# Tuning a minibinder against DNA topoisomerase 6 subunit A

Target, from a bacterial DNA topoisomerase 6 subunit A: MGGVPTRATRRFIRLLSDKQNLPVYCFVDCDPYGFTNIYRTLKVGSGNAAHINRFLCVPRTRFLGVTPQDITDFGLQDATHPLSATDIKRAQDALRNDPFIMANPQWIAAIKQLLQMGVRAEQQALAKWGLNYVIDDYLPKKLANTNGFLP

Starting minibinder, 91 residues: NDFDSSSGILLLFFFQKQGIALVYDFKDNELERFDFSDEELDEEIEKLISEFAKRLKKFLKKNSKYIKAALNGKNGMSEEMKKKFLKSVSQ

Predicted complex (target, then binder):
Amino acid sequence: MGGVPTRATRRFIRLLSDKQNLPVYCFVDCDPYGFTNIYRTLKVGSGNAAHINRFLCVPRTRFLGVTPQDITDFGLQDATHPLSATDIKRAQDALRNDPFIMANPQWIAAIKQLLQMGVRAEQQALAKWGLNYVIDDYLPKKLANTNGFLP
Amino acid sequence: NDFDSSSGILLLFFFQKQGIALVYDFKDNELERFDFSDEELDEEIEKLISEFAKRLKKFLKKNSKYIKAALNGKNGMSEEMKKKFLKSVSQ
Repeated sequence: MGGVPTRATRRFIRLLSDKQNLPVYCFVDCDPYGFTNIYRTLKVGSGNAAHINRFLCVPRTRFLGVTPQDITDFGLQDATHPLSATDIKRAQDALRNDPFIMANPQWIAAIKQLLQMGVRAEQQALAKWGLNYVIDDYLPKKLANTNGFLP
Repeated sequence: NDFDSSSGILLLFFFQKQGIALVYDFKDNELERFDFSDEELDEEIEKLISEFAKRLKKFLKKNSKYIKAALNGKNGMSEEMKKKFLKSVSQ
């Protein structure tokens, strides 16, 4: 399972965001790997390089989707998959041991909601109605309620 | 530094082994794409991303006022702006 942003990728995104003063919004699959390995690494860096993480992270990134609440709000239930044992362990470890998650009540709630639902959803679930749905329905509704983004 | 900028936005998509950044510039109404994976995309997936980017560019251009308000980091859109935005999109 890949997709974790490399140091070079994080550096490029950080420089691009800083140079042009751009807000950054992420679309990631709604699953524990997407939350704790992909997004978290982008947001605050990897745990193994603390002395350089502040230059290899994008701290002002926000998580636009896919959130566990999106599964309910956009009727994605039929396009989900059960959480694997690995998914469940990853989510529970994050709640117990990840300082970024533990410091963010919204992330705690989102991960607990995912565990309660017992499912994951890929970004392709949003495309079950085609690209028109993503552009004409999902994105506008998310942008109208940015309080639903995760920090 | 608060990101209270109206100059553009950066959207990051992470799926499987792929990473794609779409950078939109409100001033020039240009959307630029950067790919982060050395692996070639499946032809079908490449077509979907290209079409998505085209539609996204049109959406951002048409709705730039609302998008700037939503994403400038303060309180998002006002309730009046939300109503106008969602009505405009539904047409």

The site had two parts. The binder's first strand paired with the target strand running through Tyr25 and Phe27, while its two helices covered a largely hydrophobic target surface from Leu131 to Ala144. All structures and binding outcomes here were computed from modelled interfaces, not measured.

## Round 1: F59G and A70R

The model suggested that F59G with A70R greatly hindered target recognition. Binder Phe59 had covered target Ile135, Leu139, Pro140 and Leu143, whereas glycine only grazed the surface. Binder Arg70 lost alanine's contact with target Leu143, and the pose shifted. Reduced hydrophobic burial was a likely cause, and the starting sequence was kept.

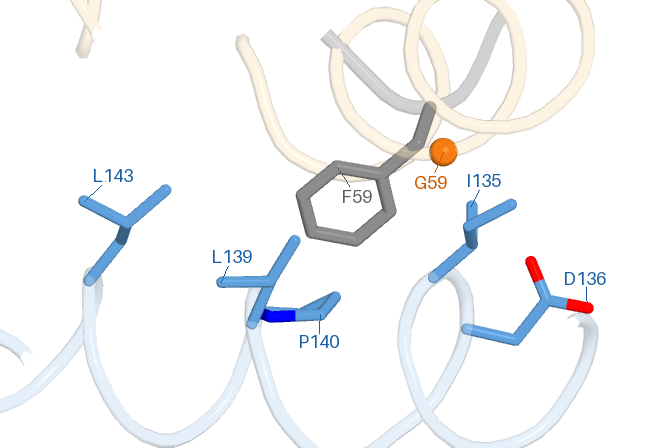
F59G beside target Ile135, Leu139, Pro140 and Leu143, with the old side chain gray, the new one orange and target residues blue. Each close-up shows one of several predicted models, with close polar atoms joined by dashes; the description keeps to bonds found in a majority of the models.

## Round 2: L10V and F59I

L10V and F59I together had a roughly neutral influence on predicted binding and were not adopted. Binder Val10 lost target Leu16 but kept the backbone hydrogen bonds pairing the strands. Binder Ile59 reached only target Ile135, suggesting that a smaller hydrophobic group could suffice there.

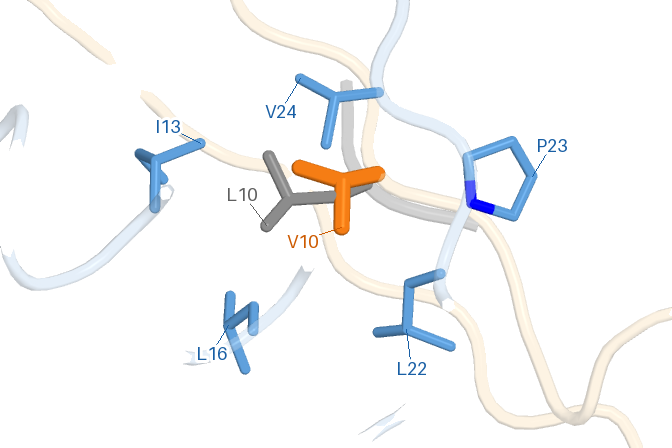
L10V near target Leu16, Leu22, Pro23 and Val24.

## Round 3: S7I and K82Y

The sequence containing S7I and K82Y was predicted to bind far more loosely and was discarded. Binder Ser7 and Lys82 had formed hydrogen bonds to the backbone of target Gln20 and Ala144, respectively. Both bonds disappeared, although Tyr82 still touched target Ala144, and either loss could have mattered.

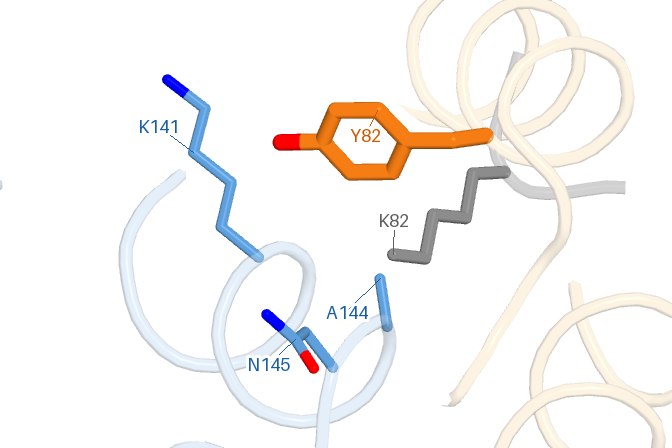
K82Y beside target Lys141, Ala144 and Asn145.

## Round 4: K82M and F85Q

Predicted binding under K82M and F85Q was severely impaired, so neither was kept. Methionine resembled binder Lys82 in shape but lacked the amine that had bonded to target Ala144. Polar Gln85 gave up the binder ring's contact with target Pro140. Both changes plausibly loosened the binder's second helix.

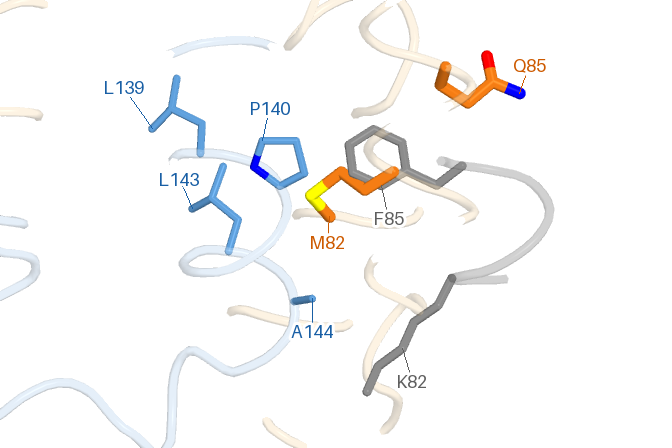
K82M and F85Q near target Pro140, Leu143 and Ala144, with the old binder laid onto the new pose.

## Round 5: F52K and A70G

With F52K and A70G, the modelled interaction was badly undermined, and the pair was dropped. No reliable pose emerged. Binder Phe52 had nestled against target Leu131, Val134 and Ile135, an unfavorable setting for a charge. Glycine at binder position 70 also removed a methyl group facing target Leu143 and may have weakened the helix.

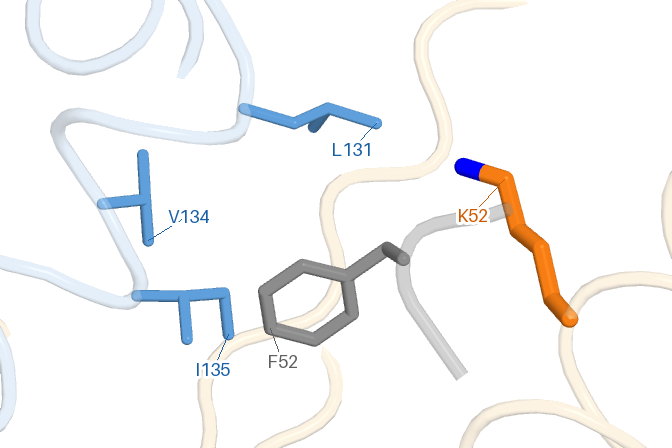
F52K near target Leu131, Val134 and Ile135, with the variant laid onto the earlier pose.

## Round 6: F13D and F52G

The model indicated that F13D with F52G sharply hindered recognition, and this variant was also rejected. Its placement was uncertain. Aspartate put a charge where binder Phe13 had met target Phe27, while glycine stripped away the side chain facing target Leu131, Val134 and Ile135. Either could have disrupted hydrophobic packing.

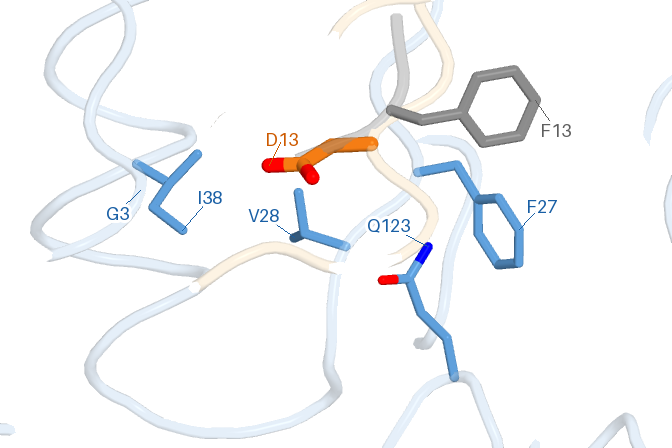
F13D near target Phe27, Val28, Ile38 and Gln123.

## Round 7: L56K and A70I

L56K and A70I in the binder's first helix strongly disfavored predicted binding and were set aside. The model could not settle on a pose. Lysine brought charge to the position facing target Ile135, and branched isoleucine may have crowded the space where binder Ala70 had met target Leu143.

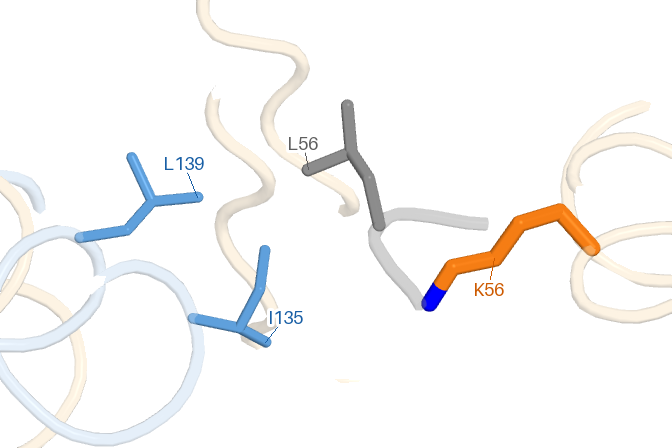
L56K near target Ile135 and Leu139, with the variant laid onto the earlier pose.

## Round 8: S7Y and F85V

The sequence containing S7Y and F85V was expected to bind much more loosely and went no further. Binder Tyr7 lay against target Gln20 and Leu22 but lost serine's hydrogen bond. Binder Val85 touched target Ala144 instead of Pro140. The new contacts apparently did not compensate for the old.

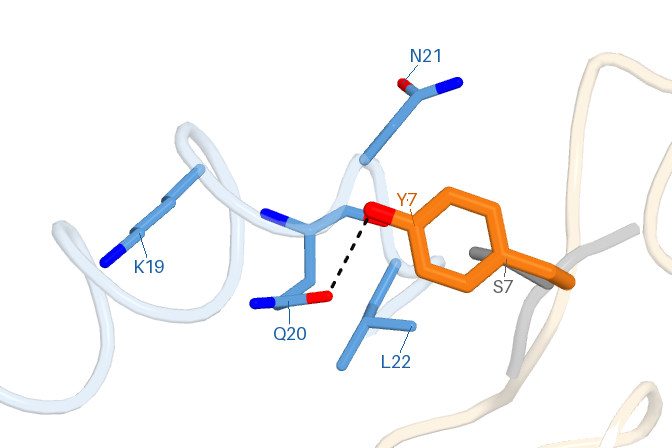
S7Y beside target Lys19, Gln20, Asn21 and Leu22.

## Round 9: L10V and F52I

Predicted binding under L10V and F52I was essentially preserved, leaving the starting sequence as the best design so far. Binder Val10 again maintained strand pairing. Binder Ile52 retained only target Leu131, and the pose shifted. Alongside the lysine and glycine results, this suggested that hydrophobic bulk mattered more than aromaticity at position 52.

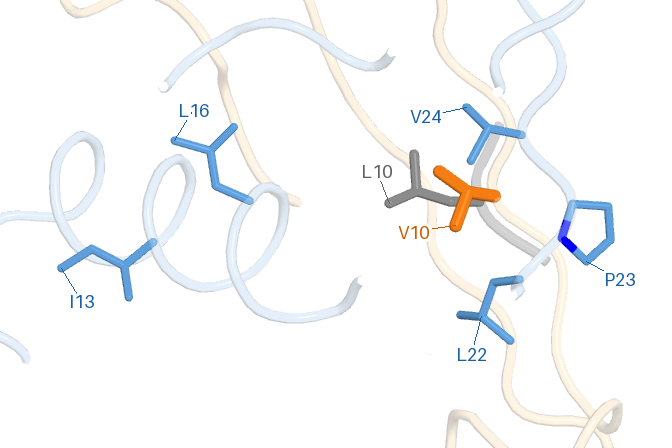
L10V near target Ile13, Leu16, Leu22 and Val24.

## Round 10: D2E and L12W

With D2E and L12W, the computed interaction was heavily undermined, and both were abandoned. No trustworthy complex was obtained. Binder Asp2 had only brushed target Arg60, whereas binder Leu12 had paired with the target strand and fitted among target Ile13, Val24, Cys26 and Leu42. Crowding by tryptophan was the likelier, though untested, explanation.

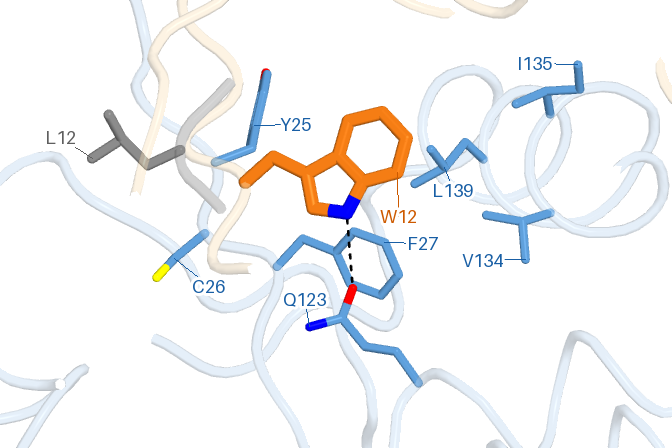
L12W near target Tyr25, Cys26 and Phe27.

## Round 11: F3Q and L10I

The model suggested that F3Q with L10I scarcely affected recognition, and neither was retained. Binder Ile10 reproduced leucine's contacts. Binder Gln3 lost the ring's contacts with target Pro23 and Arg60, which therefore seemed dispensable.

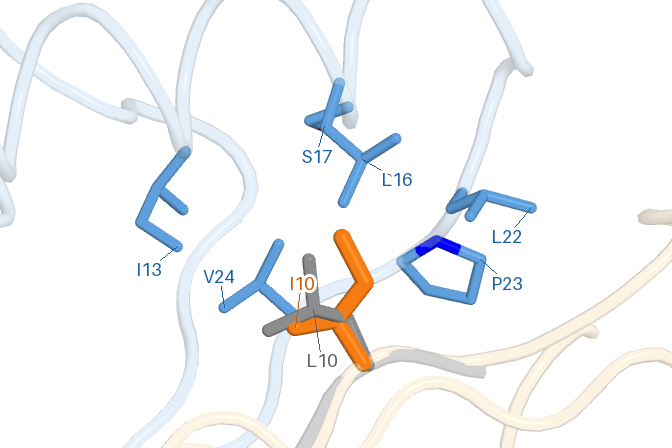
L10I beside target Leu16, Leu22, Pro23 and Val24.

## Round 12: S7T and R55N

S7T and R55N had little influence on predicted binding and were not carried forward. Binder Asn55 preserved arginine's hydrogen bond to target Asn132. Binder Thr7 lost the bond to target Gln20, but neighboring binder Ser6 gained one to the backbone of target Asn21. A small polar residue may have allowed a compensation that isoleucine and tyrosine had not.

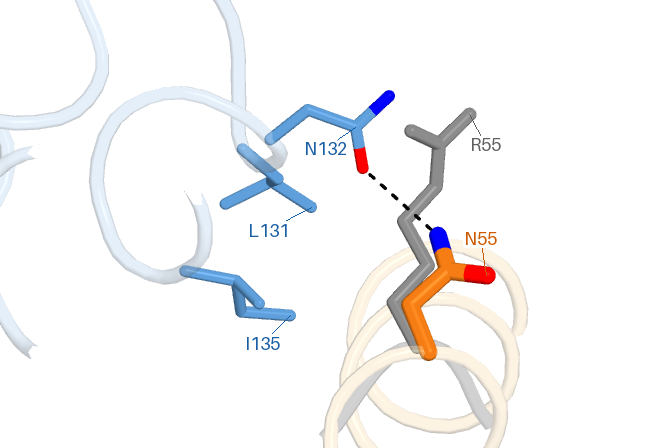
R55N beside target Leu131, Asn132 and Ile135.

## Round 13: I9V and L71F

The sequence containing I9V and L71F was predicted to bind about as tightly as the starting design, which stayed in place. Binder Val9 settled against target Pro23 and Tyr25. Binder Phe71 kept leucine's contacts with target Tyr25 and Leu143, including a backbone hydrogen bond to Tyr25, so the larger side chain appeared to fit.

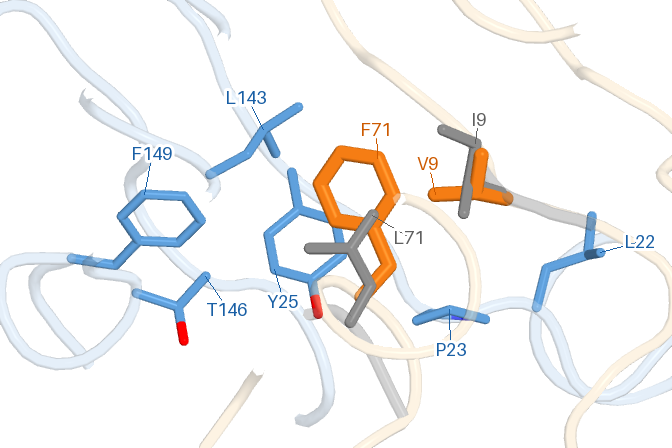
L71F and I9V near target Pro23, Tyr25, Leu143 and Phe149.

## Round 14: L56Y and V89I

Predicted binding under L56Y and V89I was greatly impaired, and the pair was discarded. The pose could not be determined reliably. Tyrosine, like lysine earlier, may have been too long and polar for the space beside target Ile135. However, isoleucine also enlarged binder Val89, which had touched target Asp136 and Pro140.

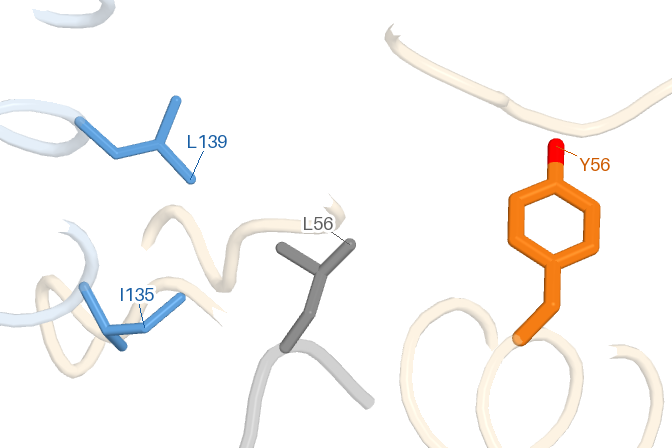
L56Y near target Ile135 and Leu139, with the variant laid onto the earlier pose.

## Round 15: N1Q and I9A

With N1Q and I9A, the modelled interaction was reinforced, and this became the best design so far. Binder residue 1 made no lasting target contact in either form, and binder Ala9, like isoleucine, only skimmed the target. Nearby, binder Leu10 exchanged target Leu16 for Lys19, and binder Leu12 gained target Phe12 while losing Ile13 and Leu42. These contacts did not clearly explain the gain.

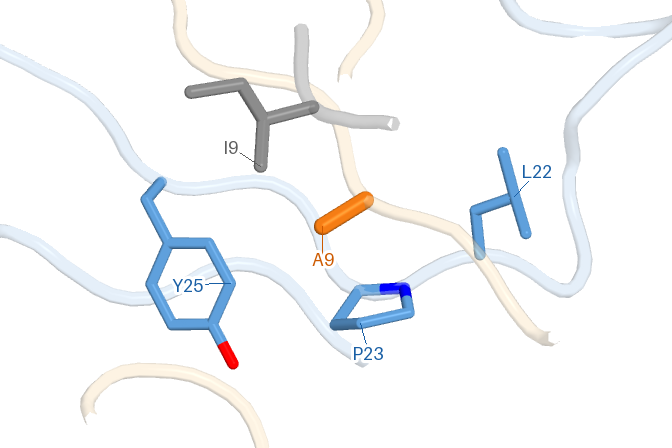
I9A near target Leu22, Pro23 and Tyr25.

## Round 16: L10I and F14Y

The model indicated that adding L10I and F14Y left recognition much the same, so the round 15 design was kept. Binder Ile10 added a contact with target Leu22. Binder Tyr14 retained phenylalanine's packing against target Ile38 and its backbone bonds to target Phe27 and Gln123, so the hydroxyl seemed to offer little.

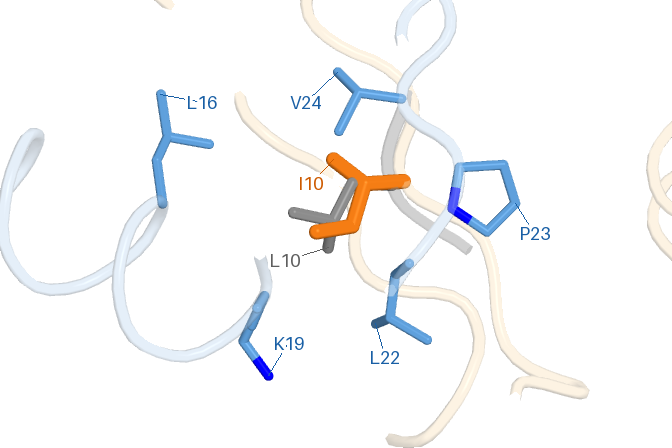
L10I beside target Lys19, Leu22, Pro23 and Val24.

## Round 17: F13A and L86F

F13A and L86F, added to the round 15 design, favored predicted binding and were adopted. Binder Ala13 kept contact with target Phe27 but lost Leu139. Where binder Leu86 had by then only grazed target Pro140, phenylalanine spread across target Pro140, Lys141 and Ala144. That broader coverage plausibly helped, although neither replacement was tested alone.

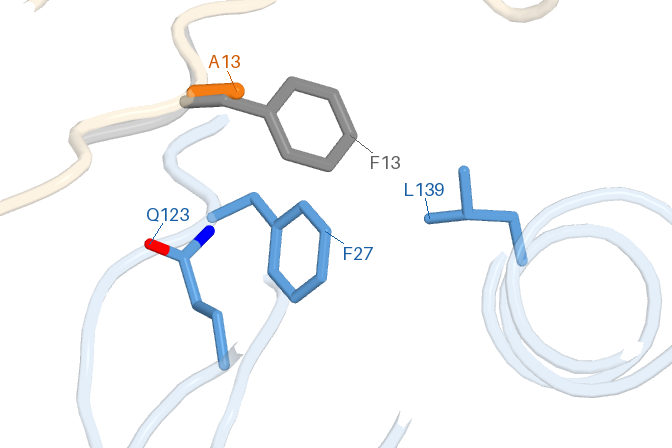
F13A near target Phe27, Gln123 and Leu139.

## What the target favored

The best design overall combined N1Q, I9A, F13A and L86F. It had a confidently modelled interface and was predicted to bind far better than the start.

Final sequence: QDFDSSSGALLLAFFQKQGIALVYDFKDNELERFDFSDEELDEEIEKLISEFAKRLKKFLKKNSKYIKAALNGKNGMSEEMKKKFFKSVSQ

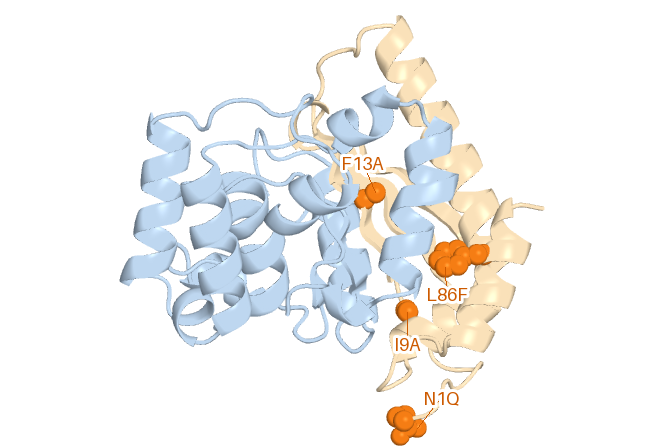
The final complex, with the target pale blue, the binder pale orange and side chains differing from the start as orange spheres.

Because replacements came in pairs, the lessons for single positions remain inferences. Along the strand, the predictions favored backbone pairing of binder residues 10, 12 and 14 with target Pro23, Tyr25 and Phe27. Binder position 10 accepted leucine, valine or isoleucine, position 12 suited leucine, position 14 accepted either phenylalanine or tyrosine, and alanine served at 9 and 13.

Across the helices, the predictions favored hydrophobic cover for target Leu131, Ile135, Pro140, Leu143 and Ala144. In the binder, this meant phenylalanine or isoleucine at 52 and 59, leucine at 56, alanine at 70, leucine or phenylalanine at 71, and phenylalanine at 85 and 86. At the edges, they favored a small polar residue at 7, a hydrogen-bonding side chain at 55, and Lys82, which finally bonded to target Asn145.

The predictions argued against charge at binder positions 13, 52, 56 and 70, glycine in the first helix's contact face, extra bulk at 7, 12, 56 and 70, and the loss of Lys82 or Phe85.